# Mutating a minibinder against a Micrarchaeota PadR domain

The starting design was an 85-residue helical minibinder set against a PadR N-terminal domain-containing transcription regulator from unclassified Candidatus Micrarchaeota.

Target sequence: MVNSVAAKKGCCPKKHGAKFLSLFLIWRLARSPMHAYALMGEIRELAISPCKPSTIYVILDALEKRGLIRGRLRMHGKRARKTYATTSEGKALFKKIKKDKIKGLIREFIGALL

Starting binder: NFLEEYKKKLEKVIKGNKRLQRVERIMMYFAKRAVAAKNDKEEKEFLLDTLETMYEAIEEKAKHKEAVELFKELLEAAIEKVRSN

Computed backbone of the complex, before any changes:
């Protein structure tokens, strides 16, 4: 599902980072919408993924095409800003993911950093 | 308030270590959300699972003992905050 879509797109060098990033994005954007600039800044500052920004946009596009998140363009002056939010389908999918799978991804990600 | 205390302590200990700085940023992110948590059962459950899992992931690490002890203390404080809400 979310993880298989991310893996299909040839994500960043560390597989656990891409899978965790997909789950993180669904969870994070369910809490509050974020425009693309702020989201990209947060992902990079958090060091959740060492992926290039273009790879992160591939993940966002895949999640959006699956209807798990939705991006909407908003004009702010002359600049178009894309704001992302998790859809009802994305929230439902996150609830169906088993707790053990989520825990396994977190352990793998943190363990790889230490 | 515990967030600023641990941020200052960790900054000195992890200076010059990019991997530890990544770990600090991730843990601080979730600790901050633990402080801001409200009556959202789903968010609280996810935060608790995440914080506890991170604690378990570092509990056995022999390297970076000073940083690991501070990370454990930060995580314990955040877990307590979620449970008290």
């Amino acid at each position: 599902m979310v993880n298989s879509v991310a893996a299909k797109k040839g994500c960043c060098p560390k597989k656990h980072g891409a899978k965790f990033l997909s789950l993180f994005l669904i969870w994070r954007l369910a809490r509050s919408p974020m425009h693309a600039y702020a989201l990209m800044g947060e992902i990079r500052e958090l060091a959740i993924s060492p992926c290039k920004p273009s790879t992160i946009y591939v993940i966002l596009d895949a999640l959006e095409k699956r209807g798990l998140i939705r991006g909407r363009l908003r004009m702010h002056g002359k600049r178009a800003r894309k704001t992302y939010a998790t859809t009802s389908e994305g929230k439902a999918l996150f609830k169906k993911i088993k707790k053990d799978k989520i825990k396994g991804l977190i352990r793998e990600f943190i363990g790889a950093l230490l | 308030n515990f967030l600023e205390e641990y941020k200052k302590k960790l900054e000195k200990v992890i200076k010059g270590n990019k991997r530890l700085q990544r770990v600090e940023r991730i843990m601080m992110y979730f600790a901050k959300r633990a402080v801001a948590a409200k009556n959202d059962k789903e968010e609280k459950e996810f935060l608790l699972d995440t914080l506890e899992t991170m604690y378990e992931a570092i509990e056995e690490k022999a390297k970076h003992k000073e940083a690991v002890e501070l990370f454990k203390e930060l995580l314990e404080a955040a877990i307590e905050k979620v449970r008290s809400n």

The binder's helix 2 lay against target F24, W27, L46, A47 and F109. Its helix 3 ran from target W27 and F94 past K99, K103, I106, R107 and I110 to L114.

Nothing here was made or assayed, so all structures and binding effects are predictions. Each mutant was compared with the template, meaning the best design up to that point. Mutations always refer to the binder.

## 1. I26G

Binder I26, in helix 2, rested on target F109. With glycine there, the design scored about level with the template, which was kept. G26 only grazed target E45 and L46, but binder F30 reached target L46, binder F46 reached target L23, and binder R22 hydrogen-bonded to the target backbone. These gains may have offset the missing side chain.

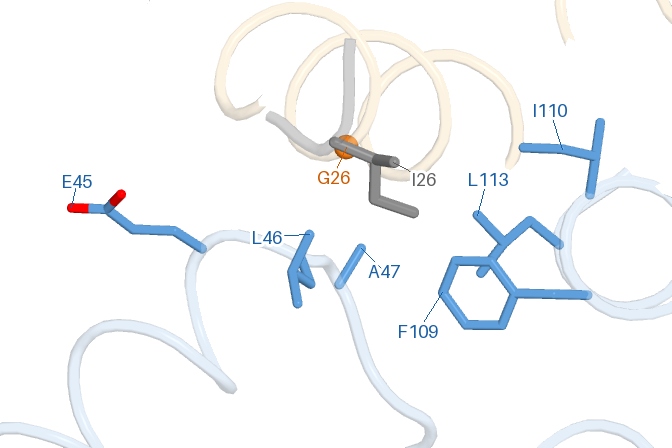
I26G near target E45, L46 and F109, with the old side chain gray, the new one orange and target residues blue. The close-ups each come from a single predicted structure, whose polar contacts are dashed; a bond that most other predictions lack is treated as absent in the text.

## 2. Y29W

Binder Y29, in helix 2, touched target F24, E42 and L46 and hydrogen-bonded to that glutamate. Tryptophan was predicted to boost binding, and this mutant became the template. W29 lay against target F24 and W27, suggesting that a broader ring on this aromatic patch was worth more than the tyrosine's hydrogen bond.

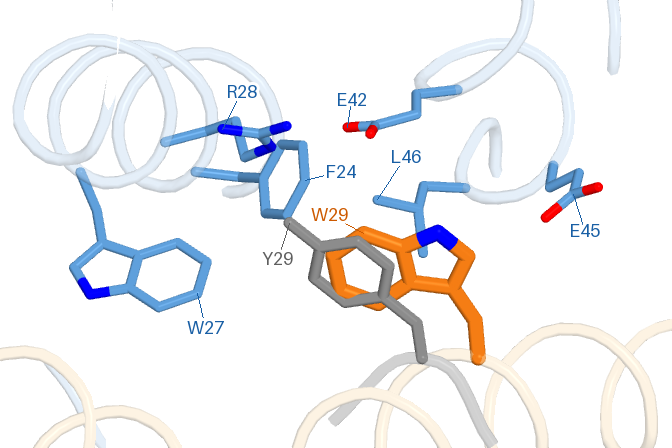
Y29W with target F24, W27, E42 and L46.

## 3. I26G

With W29 in place, binder I26 touched target L46, F109 and L113. This time glycine scored below the template. G26 made only a backbone hydrogen bond to target L46, while binder E60 paired with target R107. The isoleucine had more contacts to lose in this background, which may explain the different result.

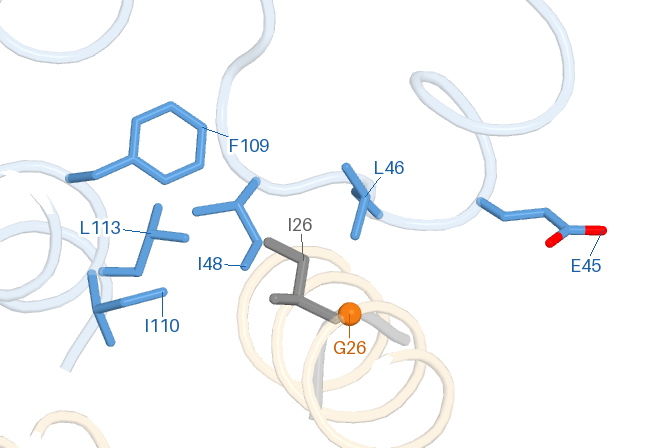
I26G with target L46, F109 and L113.

## 4. R19K

Binder R19, in helix 2, just brushed target A112, L113 and L114. Lysine left predicted binding essentially unchanged and was not kept. K19 grazed target L113, and binder E56 gained a salt bridge to target K103. Swapping one positive residue for another at so loose a contact probably mattered little.

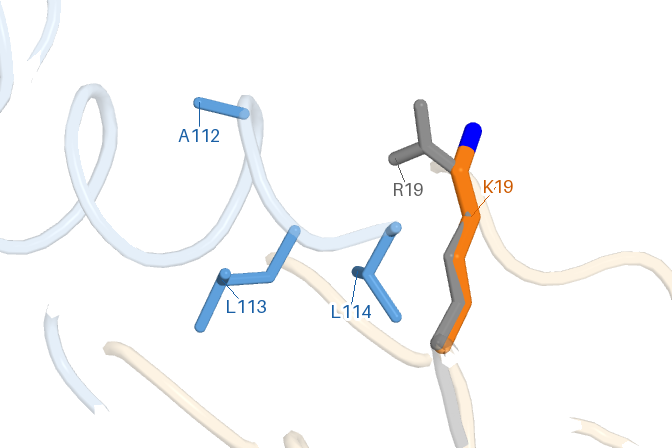
R19K with target A112, L113 and L114.

## 5. F46A

Binder F46, in helix 3, sat among target L23, W27, F94 and I102. By the model, the alanine mutant was far less likely to bind. It could not be placed reliably on the target, so there were no new contacts to read. Presumably a methyl group left this hydrophobic pocket largely empty.

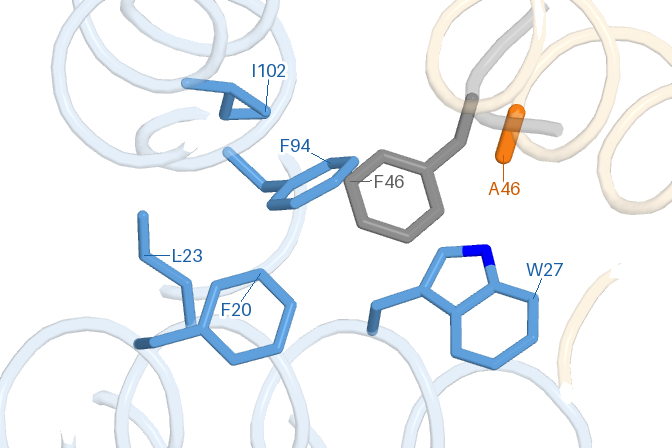
F46A with target F20, L23, W27, F94 and I102.

## 6. T50V + A57D

In helix 3, binder T50 leaned on target I106, and binder A57 skimmed target I110 and L114. The pair scored above the template and replaced it.

V50 kept the contact with target I106, now with a methyl in place of a hydroxyl, and D57 formed a salt bridge with target R107. Binder E56 paired with target K103, and binder K61 left target L114 for the backbone of R107. Both mutations made chemical sense, but neither could be credited separately.

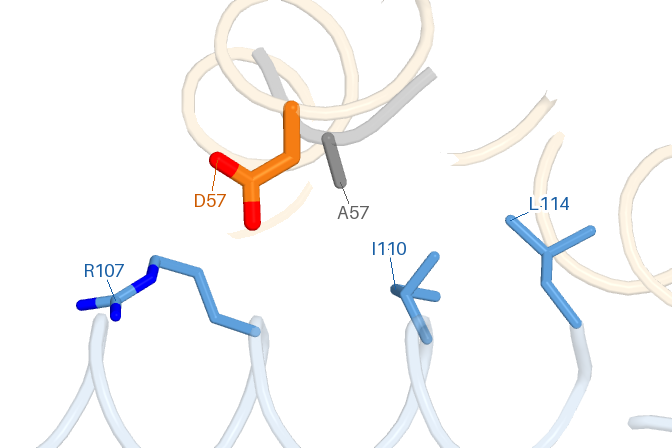
A57D with target R107, I110 and L114.

## 7. I26S

Binder I26 now contacted target L46, A47, F109 and L113. Serine made binding more likely, by the model, and was carried forward. S26 touched only target F109, while binder D57 gained contact with target I110. A small residue may have let the helices settle while still reaching F109, which glycine did not, though the contacts left the gain poorly explained.

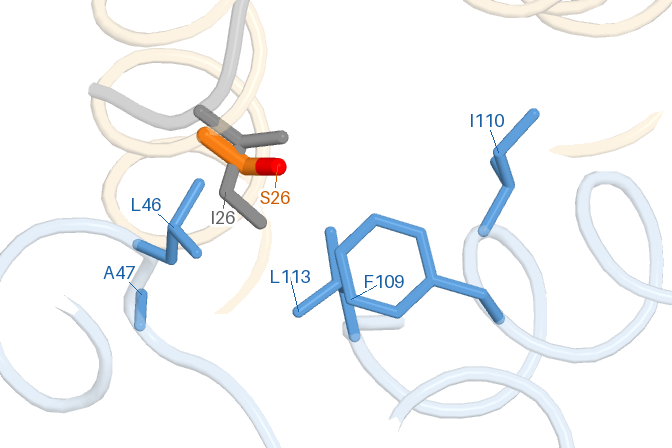
I26S with target L46, A47, F109 and L113.

## 8. F30R

Binder F30, in helix 2, was surrounded by target F20, F24, L46 and F109. Arginine was predicted to diminish binding severely, and no dependable complex emerged. The likely cause was putting a charge into an oily cluster with no partner for it, while also removing the ring.

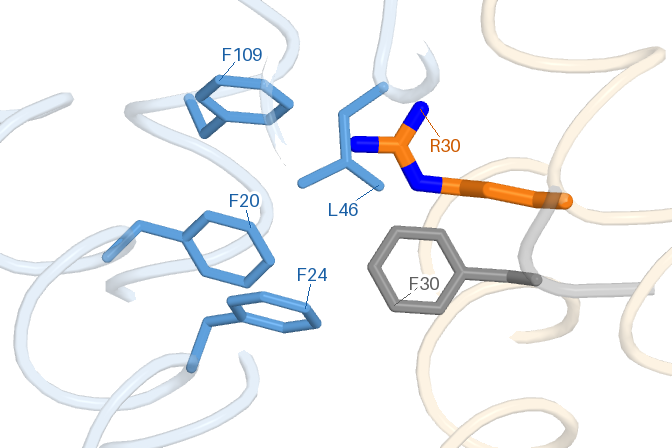
F30R with target F20, F24, L46 and F109.

## 9. R19K

In this template, binder R19 lay against target L114 and hydrogen-bonded to its backbone. Lysine again scored about the same, so arginine stayed. K19 reproduced both interactions, suggesting that either long, positive side chain could serve at the target's chain end.

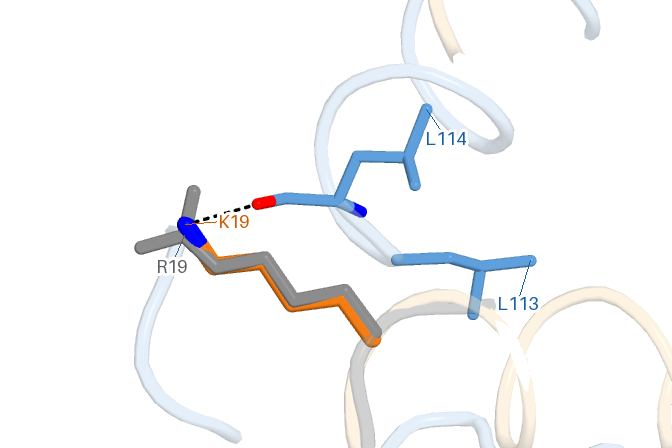
R19K with target L113 and L114.

## 10. E42G + K61P

In helix 3, binder E42 formed a salt bridge with target R31. Binder K61 touched target I110 and G111 and hydrogen-bonded to the backbone of R107. The double mutant scored far below the template.

G42 barely reached target W27 and R31, P61 had no lasting target contact, and binder D57 lost target I110. Glycine and proline also tend to destabilize helices, so either mutation could have contributed.

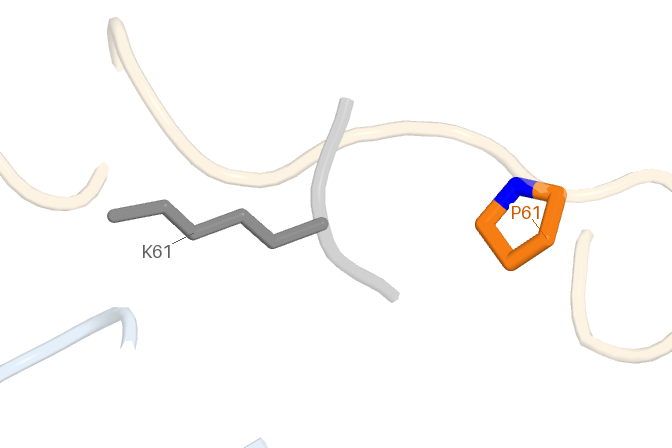
K61P, with the old binder laid onto the new pose and no target residue near enough to draw.

## 11. V50A

Binder V50 rested against target I106. Trimming it to alanine was predicted to diminish binding. A50 hardly reached that isoleucine, and other contacts slipped too, including binder F30 with target F24 and binder D57 with target I110. Valine's branches probably filled space that a single methyl could not.

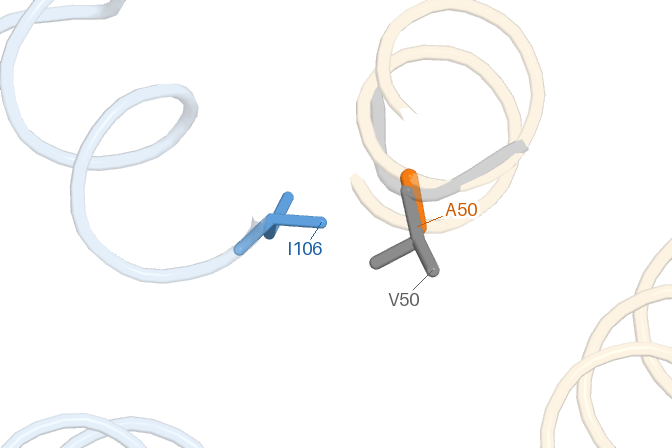
V50A with target I106.

## 12. D49I

Binder D49, in helix 3, made a salt bridge with target K99. The isoleucine mutant was about as likely to bind, by the model, and was not adopted. I49 lay against the same lysine, while binder E43 lost target R31 and binder F46 lost target I102. Nonpolar contact with the lysine may have stood in for the ion pair.

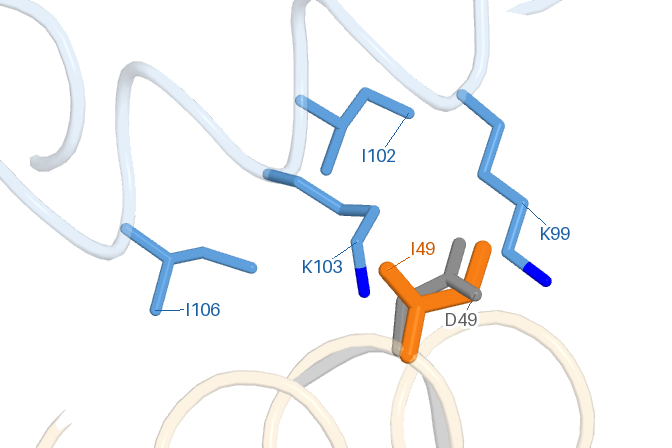
D49I with target K99, I102, K103 and I106.

## 13. D57R

Binder D57 was in contact with target R107 and I110. Reversing its charge gave a design that scored below the template. R57 still touched both residues but put a positive charge beside target R107, and binder E56 lost its salt bridge to target K103. Repulsion probably outweighed the gains, which included a bridge from binder E60 to target R107.

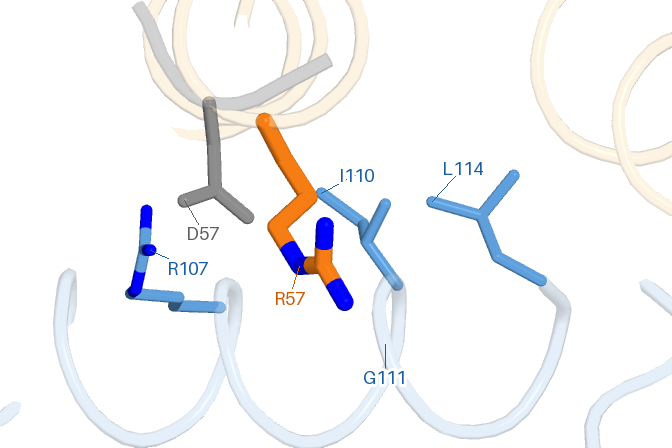
D57R with target R107, I110, G111 and L114.

## 14. R25K

Binder R25, in helix 2, touched target A47. Lysine made no appreciable difference to predicted binding and was dropped. K25 merely brushed target E45, so the alanine contact seemed to contribute little.

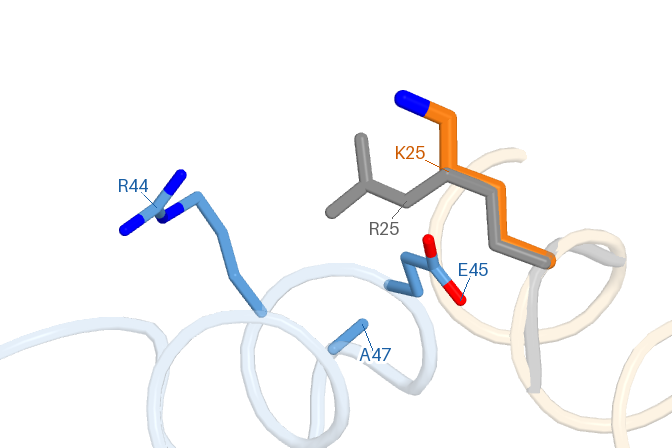
R25K with target R44, E45 and A47.

## 15. N1D

Binder N1, at the start of the chain, had no persistent target contact. Aspartate scored on a par with the template, which stayed. D1 likewise made no lasting contact. A hydrogen bond from binder W29 to target E45 disappeared, hinting that this bond was dispensable.

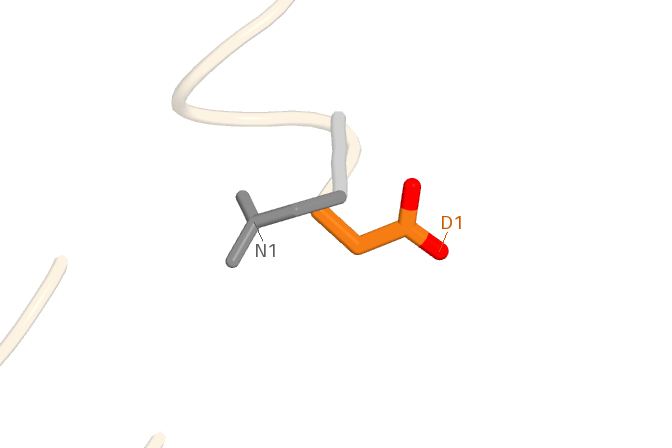
N1D, with no target residue near enough to draw.

## 16. F46Y + D57E

Binder F46 filled the pocket of target F20, L23, W27, F94 and I102, while binder D57 touched target R107 and I110. Together, the mutations made binding much less likely, by the model.

Y46 retained only target W27 and F94. E57 kept both of its partners and added target G111, and binder R19 shifted away from target L114. A hydroxyl fitting poorly in the nonpolar pocket was the likelier culprit, although the pairing prevented a firm assignment.

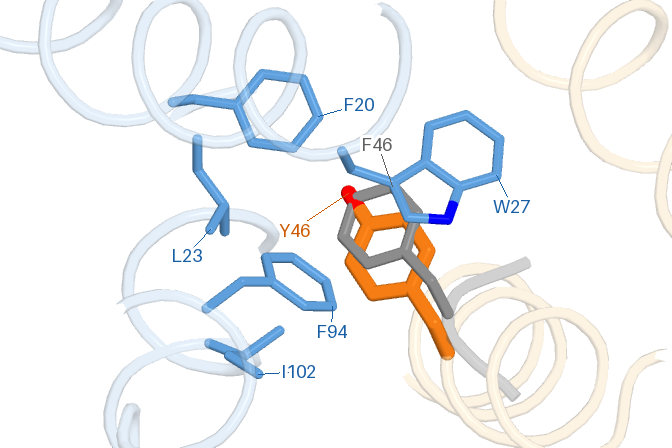
F46Y with target F20, L23, W27, F94 and I102.

## 17. S26G + T53S

Binder S26 touched target F109, and binder T53, in helix 3, lay against target K103, I106 and R107. Shrinking both was predicted to diminish binding. G26 lost target F109 and only grazed L46, while S53 lost target R107. Binder D57 gained a salt bridge to that arginine, but thinner packing at either mutated site may have cost more.

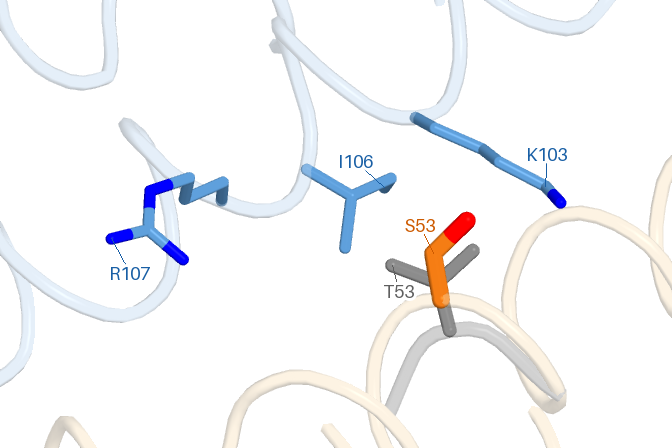
T53S with target K103, I106 and R107.

## 18. F46I

Binder F46 again started out against target F20, L23, W27, F94 and I102. Isoleucine scored far below the template. Of those partners, I46 reached only target F94. Hydrophobicity alone was apparently insufficient, and the pocket seemed to need phenylalanine's reach and flat shape.

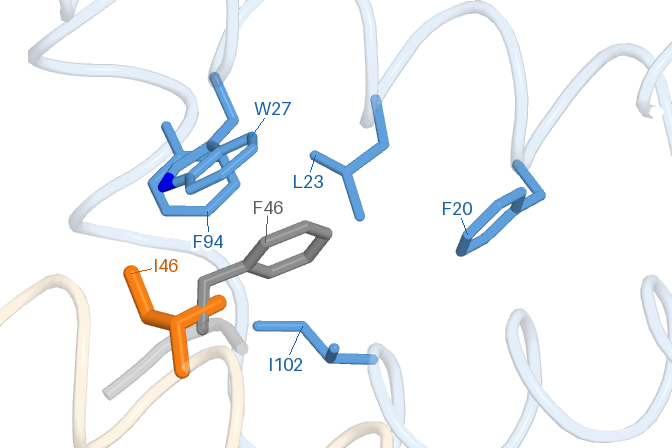
F46I with target F20, L23, W27, F94 and I102.

## 19. R33Q + D57E

Binder R33, in helix 2, lay against target W27 and R28, despite sharing the latter's charge. Binder D57 touched target R107 and I110. By the model, this pair was less likely to bind than the template.

Q33 gave up its packing for a hydrogen bond to target R31, and E57 formed a salt bridge with target R107. Meanwhile, binder D40 lost its bridge to target R31 as binder E43 gained one, and binder K61 lost its backbone hydrogen bond. Those losses may have outweighed the relief from repulsion, but neither mutation was isolated.

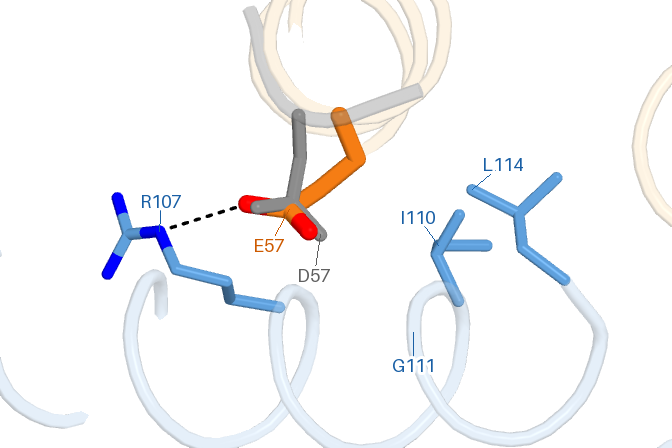
D57E with target R107, I110, G111 and L114.

## The final design and what the target favors

The best design was mutant 7, carrying I26S + Y29W + T50V + A57D. It scored far above the starting binder, with a confidently predicted interface.

Final binder: NFLEEYKKKLEKVIKGNKRLQRVERSMMWFAKRAVAAKNDKEEKEFLLDVLETMYEDIEEKAKHKEAVELFKELLEAAIEKVRSN

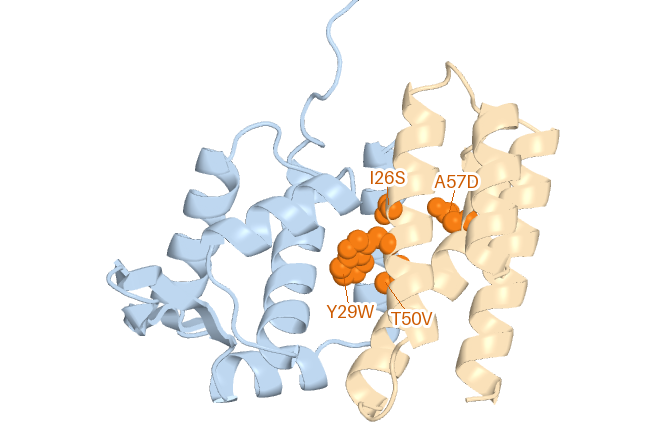
The final complex, with the target pale blue, the binder pale orange and side chains that differ from the start as orange spheres.

The predictions favored an aromatic core. Binder F46 occupied the pocket around target L23, W27 and F94, and binder F30 sat among target F20, F24, L46 and F109. Beside them, tryptophan was preferred to tyrosine at binder position 29. Binder position 26 did best with serine, which touched target F109, whereas glycine never helped.

Along helix 3, the model favored valine over alanine at binder position 50, against target I106, and aspartate over arginine at 57, beside target R107. The best design also retained binder E42, T53 and K61, though these were only changed in pairs. Binder positions 1, 19, 25 and 49 tolerated the substitutions tried.

Above all, the predictions argued against smaller, branched or polar replacements at binder position 46, a charge at 30, and a positive residue at 57. Glycine and proline in helix 3 also looked risky, and an added salt bridge did not by itself signal a better design.